# Design review: a nanobody against the THUMP domain of a probable tRNA sulfurtransferase

Target, from Caldanaerobacter subterraneus subsp. tengcongensis: EEAIERLKKVFGIVGITRAKEADLDLEEIFKAAVDLMKSHQGKTFKVETKRPNKAFPYNSMEVSRRVGAAVLKNVKNMKVDVHNPDVLLNVEIREKAFLYAGVIE

Starting nanobody: QVQLQESGGGLVQPGGSLRLSCAASGFTDDIDSMRWYRQAPGEEREFVAFIRLSDGSTNYADSVKGRFTISRDNGKNTLYLQMNSLKPEDTAVYFCVALTFDNSFSWGQGTQVTVSS

The target site combines helix residues (L26, E27, E28, F30, K31, R66, A69, A70) with loop residues (D23, L24, D25, F56, P57, Y58, K96). The nanobody meets it with its three CDRs and part of its framework. Numbering is sequential along each chain and follows no antibody scheme.

All structures and effects on binding here are computed predictions, not measurements. The starting nanobody is the first lead.

## Trial 1: S57M/N59I

In the binder's CDR2, S57 rests on target P57, and N59 hydrogen-bonds to the backbone of target L24. Predicted binding goes down with this pair.

Both new side chains lie against target P57, but isoleucine cannot make the hydrogen bond. That loss may contribute, although the two mutations are not separated. The lead is unchanged.

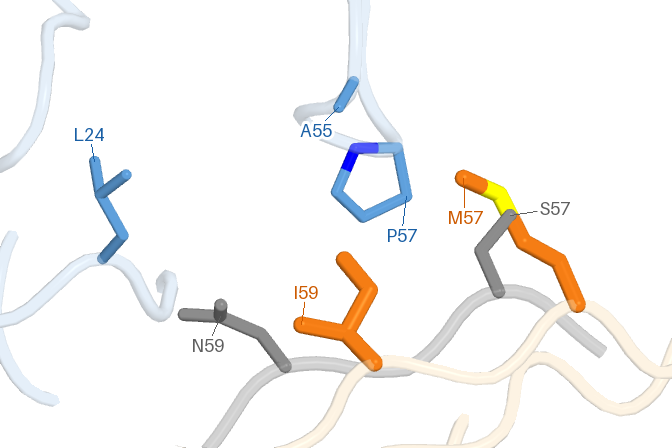
S57M/N59I near target L24, A55 and P57, with old side chains in gray, new ones in orange and target residues in blue. Each close-up shows one of several predicted models, with close polar atoms joined by dashes; the description keeps to bonds found in a majority of the models.

## Trial 2: L99R

Binder L99, in CDR3, sits against target L26. When L99R is introduced into the current lead, predicted binding declines sharply.

The variant has no reliable placement on the target. A charged side chain probably suits this hydrophobic contact poorly, and L99 stays.

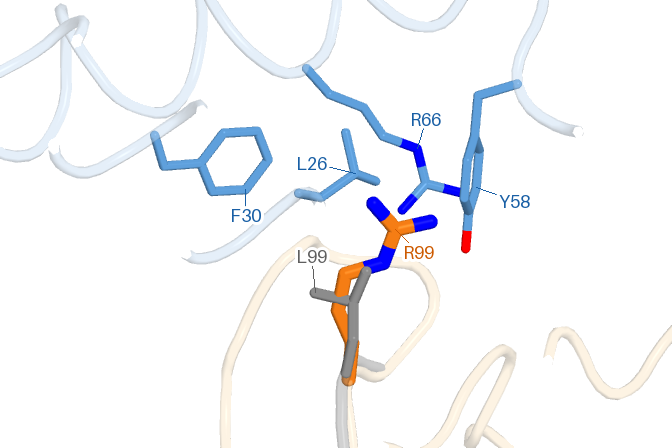
L99R, overlaid on the lead's pose, with target L26, F30, Y58 and R66.

## Trial 3: F101H/N103L

In CDR3, binder F101 grazes target R66, while N103 contacts target F30 and R66 and hydrogen-bonds to the R66 backbone. The predicted result, in short, is much worse.

No dependable binding mode emerges. Leucine lacks the amide of N103, a plausible cost, but F101H could also be responsible. Neither is kept.

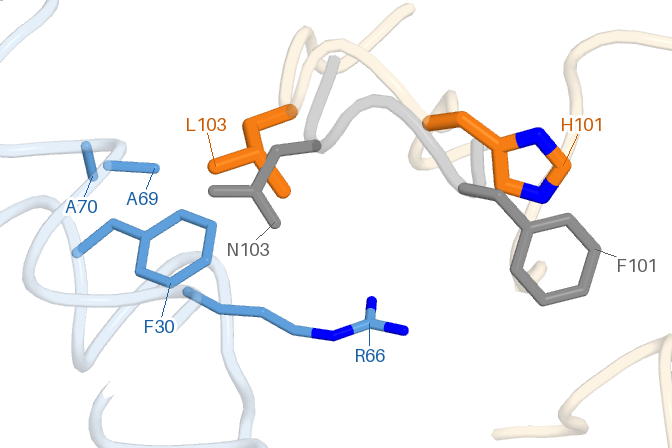
F101H/N103L with target F30, R66, A69 and A70.

## Trial 4: D55N/S57A

Binder D55, in CDR2, only brushes target P57, and binder S57 leans on the same proline. Carrying both mutations, the binder is predicted to interact more strongly than the current lead.

Binder A57 keeps the proline contact, and N55 has no stable partner. Alanine may suit the nonpolar ring, or removing a negative charge may help near an acidic site; the contacts do not settle it. Both mutations carry forward.

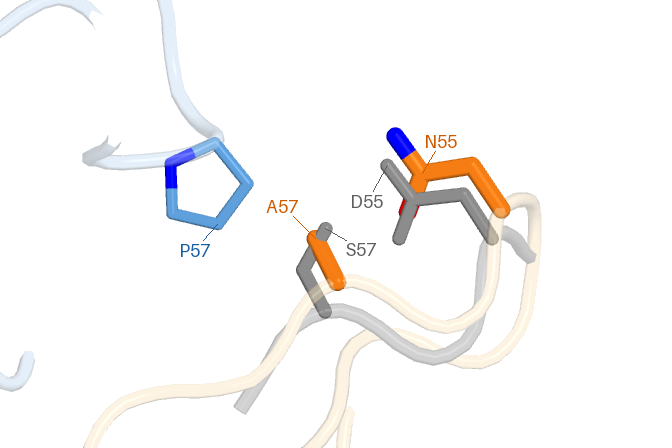
D55N/S57A beside target P57.

## Trial 5: R35W

Binder R35, in CDR1, forms a salt bridge with target D25. With tryptophan here, predicted binding goes down steeply.

The modelled position of the nanobody becomes uncertain. Tryptophan likely fails to replace the charge pairing and may crowd the site, so R35 remains.

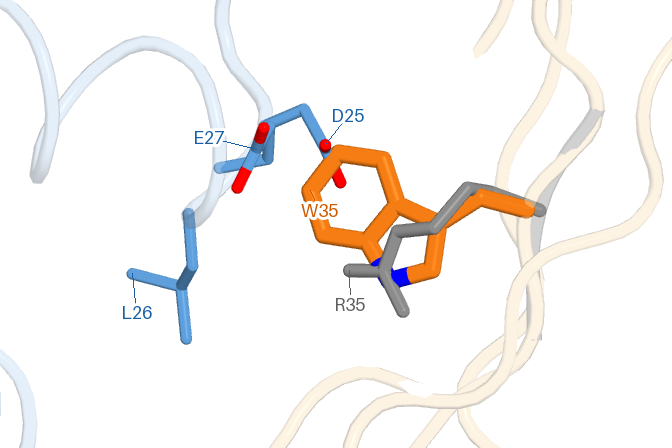
R35W, superimposed on the lead's pose, with target D25, L26 and E27.

## Trial 6: F105L

Binder F105, in CDR3, lies across target L26, E27 and F30. When F105L enters the current lead, predicted binding improves.

L105 touches only target E27, but binder L99 now reaches target F30. In the framework, binder F47 gains contact with target E28, and binder D62 forms a salt bridge with target K96. Hydrogen bonds from binder S33 to target Y58 and binder Y37 to target D25 disappear. The smaller side chain may let the nanobody settle differently. F105L joins the lead.

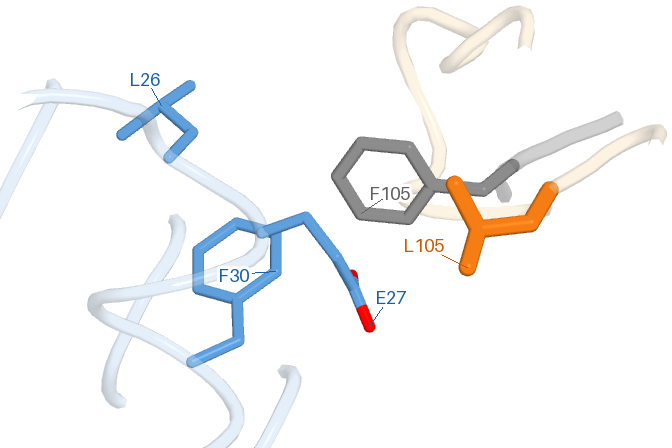
F105L with target L26, E27 and F30.

## Trial 7: R52E

Binder R52, in CDR2, contacts target P57 and Y58, hydrogen-bonds to the P57 backbone and forms a salt bridge with target E62. Summed up, the prediction for R52E is far worse.

No convincing complex is modelled. Glutamate would face target E62 with a like charge, so repulsion is a likely cause. The mutation is dropped.

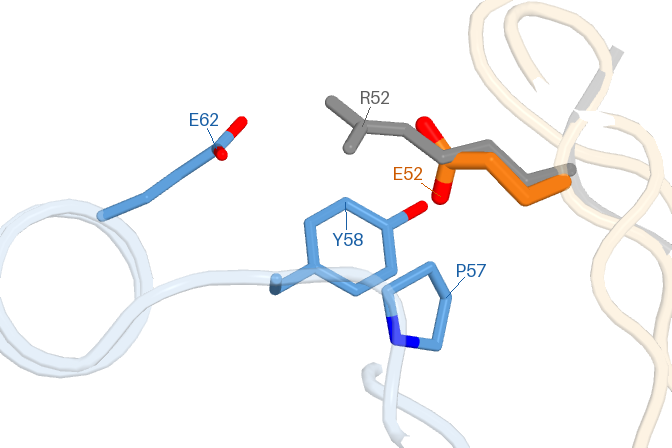
R52E, placed on the lead's pose, with target P57, Y58 and E62.

## Trial 8: R52V/L105F

Binder R52 again gives up its place beside target P57, Y58 and E62, and L105, which touches target E27, reverts to phenylalanine. The predicted interaction roughly matches that of the current lead.

Binder V52 contacts target P57 and Y58 without the salt bridge or hydrogen bond, so these appear dispensable. F105 regains target L26 and F30, while the links from binder L99 to target F30 and binder D62 to target K96 vanish. Since F105L helped earlier, valine may be offsetting its reversal. The lead stands.

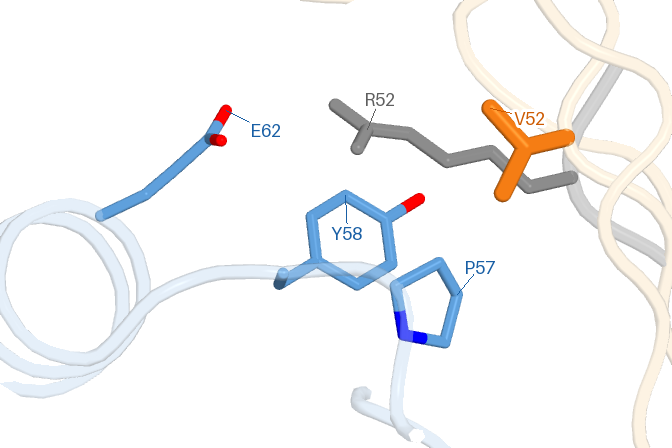
R52V with target P57, Y58 and E62.

## Trial 9: R35E/A57W

Binder R35 pairs with target D25, and binder A57 rests on target P57. Predicted binding drops heavily with these mutations.

The variant finds no well-defined position. Glutamate beside target D25 would turn attraction into repulsion, consistent with a need for positive charge here, though the bulk of W57 could also matter. Both are discarded.

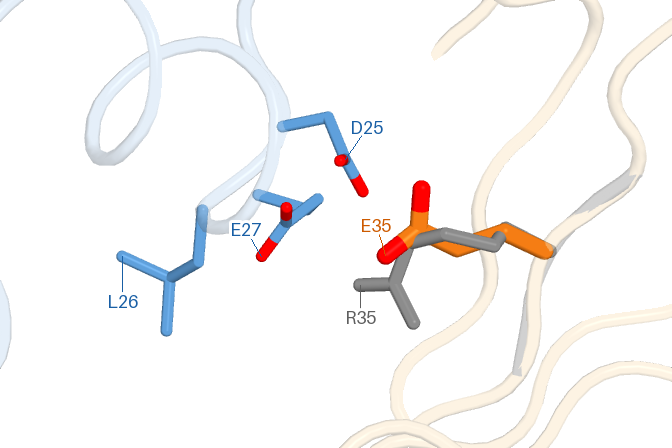
R35E, overlaid on the lead's pose, with target D25, L26 and E27.

## Trial 10: F50K

Binder F50, in CDR2, nestles among target L24, D25, F56 and P57. When lysine replaces it, predicted binding declines greatly.

The docking is no longer trustworthy. Despite the nearby aspartate, this patch probably favors a broad nonpolar ring over a flexible charged chain. F50 stays.

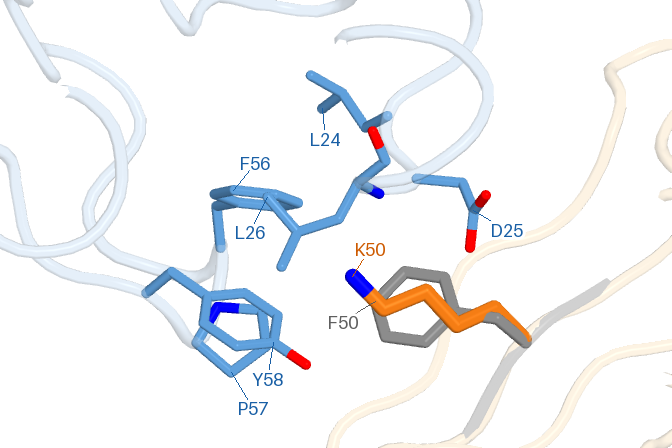
F50K, set on the lead's pose, with target L24, D25, L26, F56, P57 and Y58.

## Trial 11: F50R/N55R

Binder F50 covers the same target patch, while binder N55 hardly reaches target P57. The predicted verdict is much worse.

Again the complex cannot be placed with confidence. This fits a need for a nonpolar residue at binder position 50, although N55R is not tested alone. The lead is unchanged.

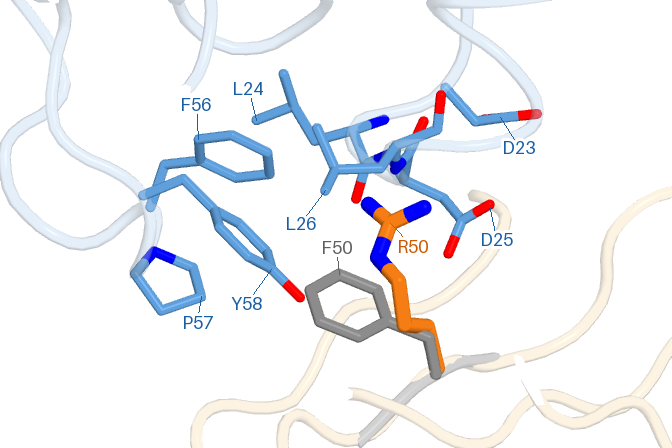
F50R, superimposed on the lead's pose, with target D23, L24, D25, L26, F56, P57 and Y58.

## Trial 12: D32L/L99R

Binder D32, in CDR1, contacts and hydrogen-bonds to target Y58 and forms a salt bridge with target R66. Binder L99 touches target L26 and F30. Carrying D32L/L99R, the binder is expected to interact far more weakly than the current lead.

No reliable arrangement results. L99R was already damaging alone, so this says little about D32L. Neither goes forward.

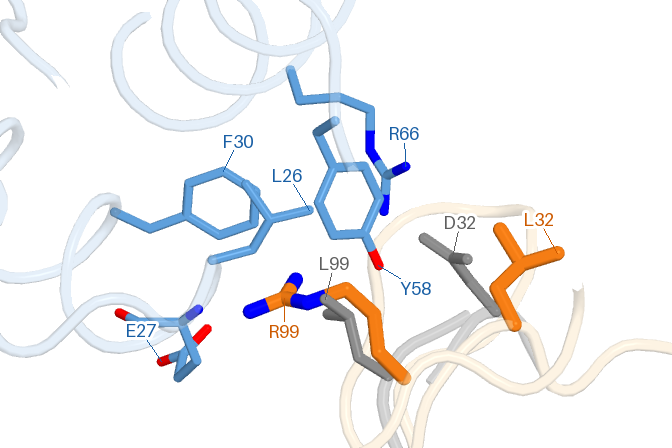
D32L/L99R, placed on the lead's pose, with target L26, E27, F30, Y58 and R66.

## Trial 13: R52V/T100G

Binder R52 contacts target P57, Y58 and E62, and binder T100, in CDR3, hydrogen-bonds through its backbone to target R66. Predicted binding goes up with this pair.

Binder V52 lies against target P57 and Y58, and G100 preserves the backbone bond. Valine may fit the two rings economically, and glycine may ease the loop's geometry, but neither is isolated and no new contact explains the gain. Both enter the lead.

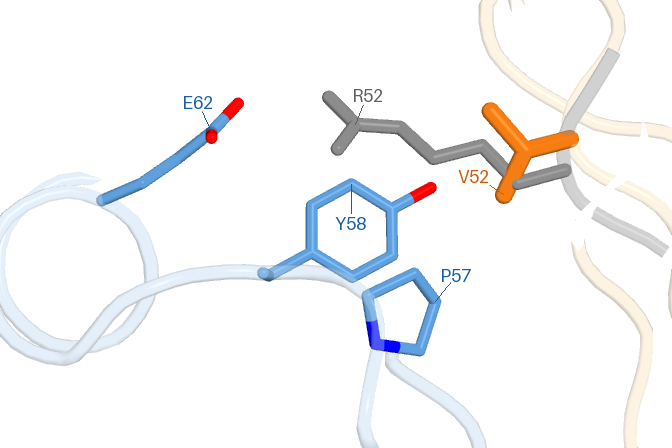
R52V beside target P57, Y58 and E62.

## Trial 14: D32W/F101E

Binder D32 engages target Y58 and R66, and the backbone of binder F101 hydrogen-bonds to that arginine. When both mutations enter the current lead, predicted binding declines sharply.

The nanobody's placement becomes doubtful. Losing the D32 salt bridge is a plausible cause, but added bulk or the new charge at binder position 101 could contribute. The pair is dropped.

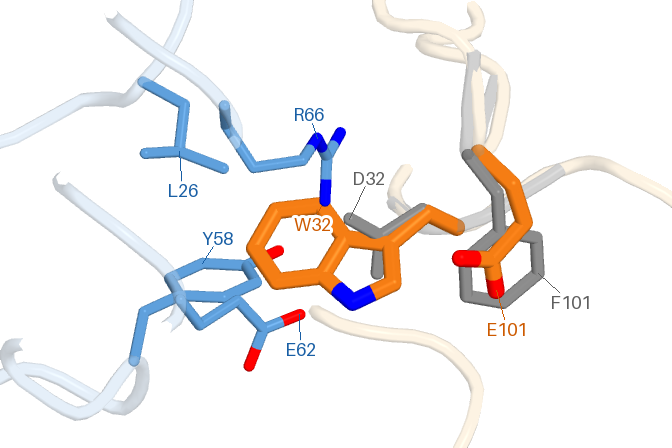
D32W/F101E, overlaid on the lead's pose, with target L26, Y58, E62 and R66.

## Trial 15: A57S/N103S

Binder A57 sits on target P57. Binder N103 touches target F30 and hydrogen-bonds to both the backbone and side chain of target R66. In brief, the prediction is far worse.

Binder S57 still meets the proline, but S103 retains only the bond to the arginine's side chain. Binder L99 loses target F30, binder F101 loses its bond to target R66, and the salt bridge to target K96 breaks. Serine may be too short to anchor CDR3, though A57S may share the cost. Neither is retained.

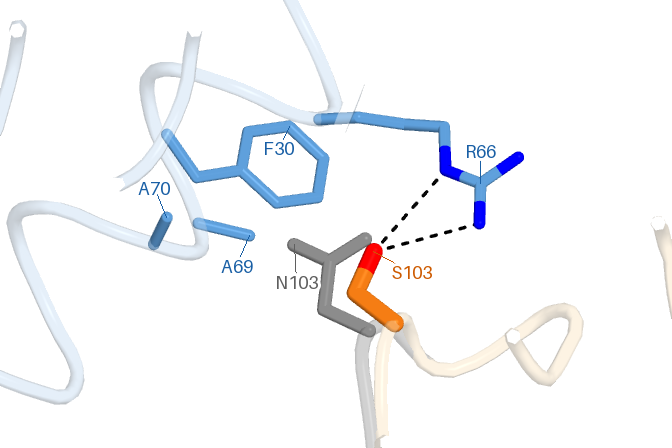
N103S with target F30, R66, A69 and A70.

## Trial 16: L99D

Binder L99 lies against target L26 and F30. Carrying L99D, the binder forms a predicted interaction much weaker than that of the current lead.

No credible binding mode remains. With both charge signs faring badly, this position most likely needs a hydrophobic side chain. L99 stays.

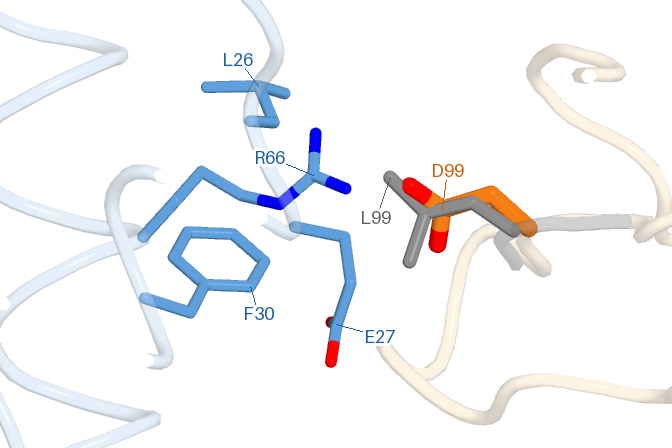
L99D, set on the lead's pose, with target L26, E27, F30 and R66.

## The resulting design

The best design comes from trial 13 and carries R52V/D55N/S57A/T100G/F105L. Its interface is modelled confidently, and its predicted binding is far better than the starting nanobody's.

Final sequence: QVQLQESGGGLVQPGGSLRLSCAASGFTDDIDSMRWYRQAPGEEREFVAFIVLSNGATNYADSVKGRFTISRDNGKNTLYLQMNSLKPEDTAVYFCVALGFDNSLSWGQGTQVTVSS

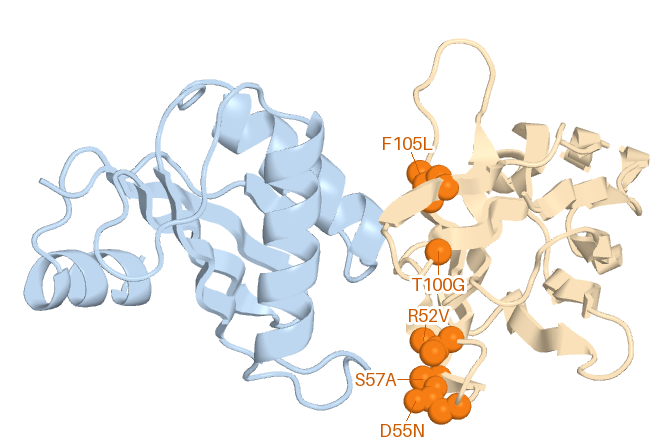
The final complex, with the target in pale blue, the binder in pale orange and changed side chains as orange spheres.

## What this target wants

The predictions favor nonpolar cover over two patches: binder F50 on target F56 and P57, and binder L99 on target L26 and F30. Compact binder residues V52 and A57 accompany the first patch, though their individual benefits are unresolved. At binder position 105, leucine is favored over phenylalanine.

Around these patches, the favored design pairs binder R35 with target D25, binder D32 with target R66 and Y58, and binder D62 with target K96. Binder N103 and the backbone of G100 and F101 also hydrogen-bond to target R66, while binder N59 bonds to the backbone of target L24. Framework residues Y37 and F47 meet target E28. The evidence for keeping binder D32, N59 and N103 comes only from paired mutations.

The predictions most clearly disfavor charge at binder positions 50 and 99, glutamate at 52, and giving up the arginine at 35.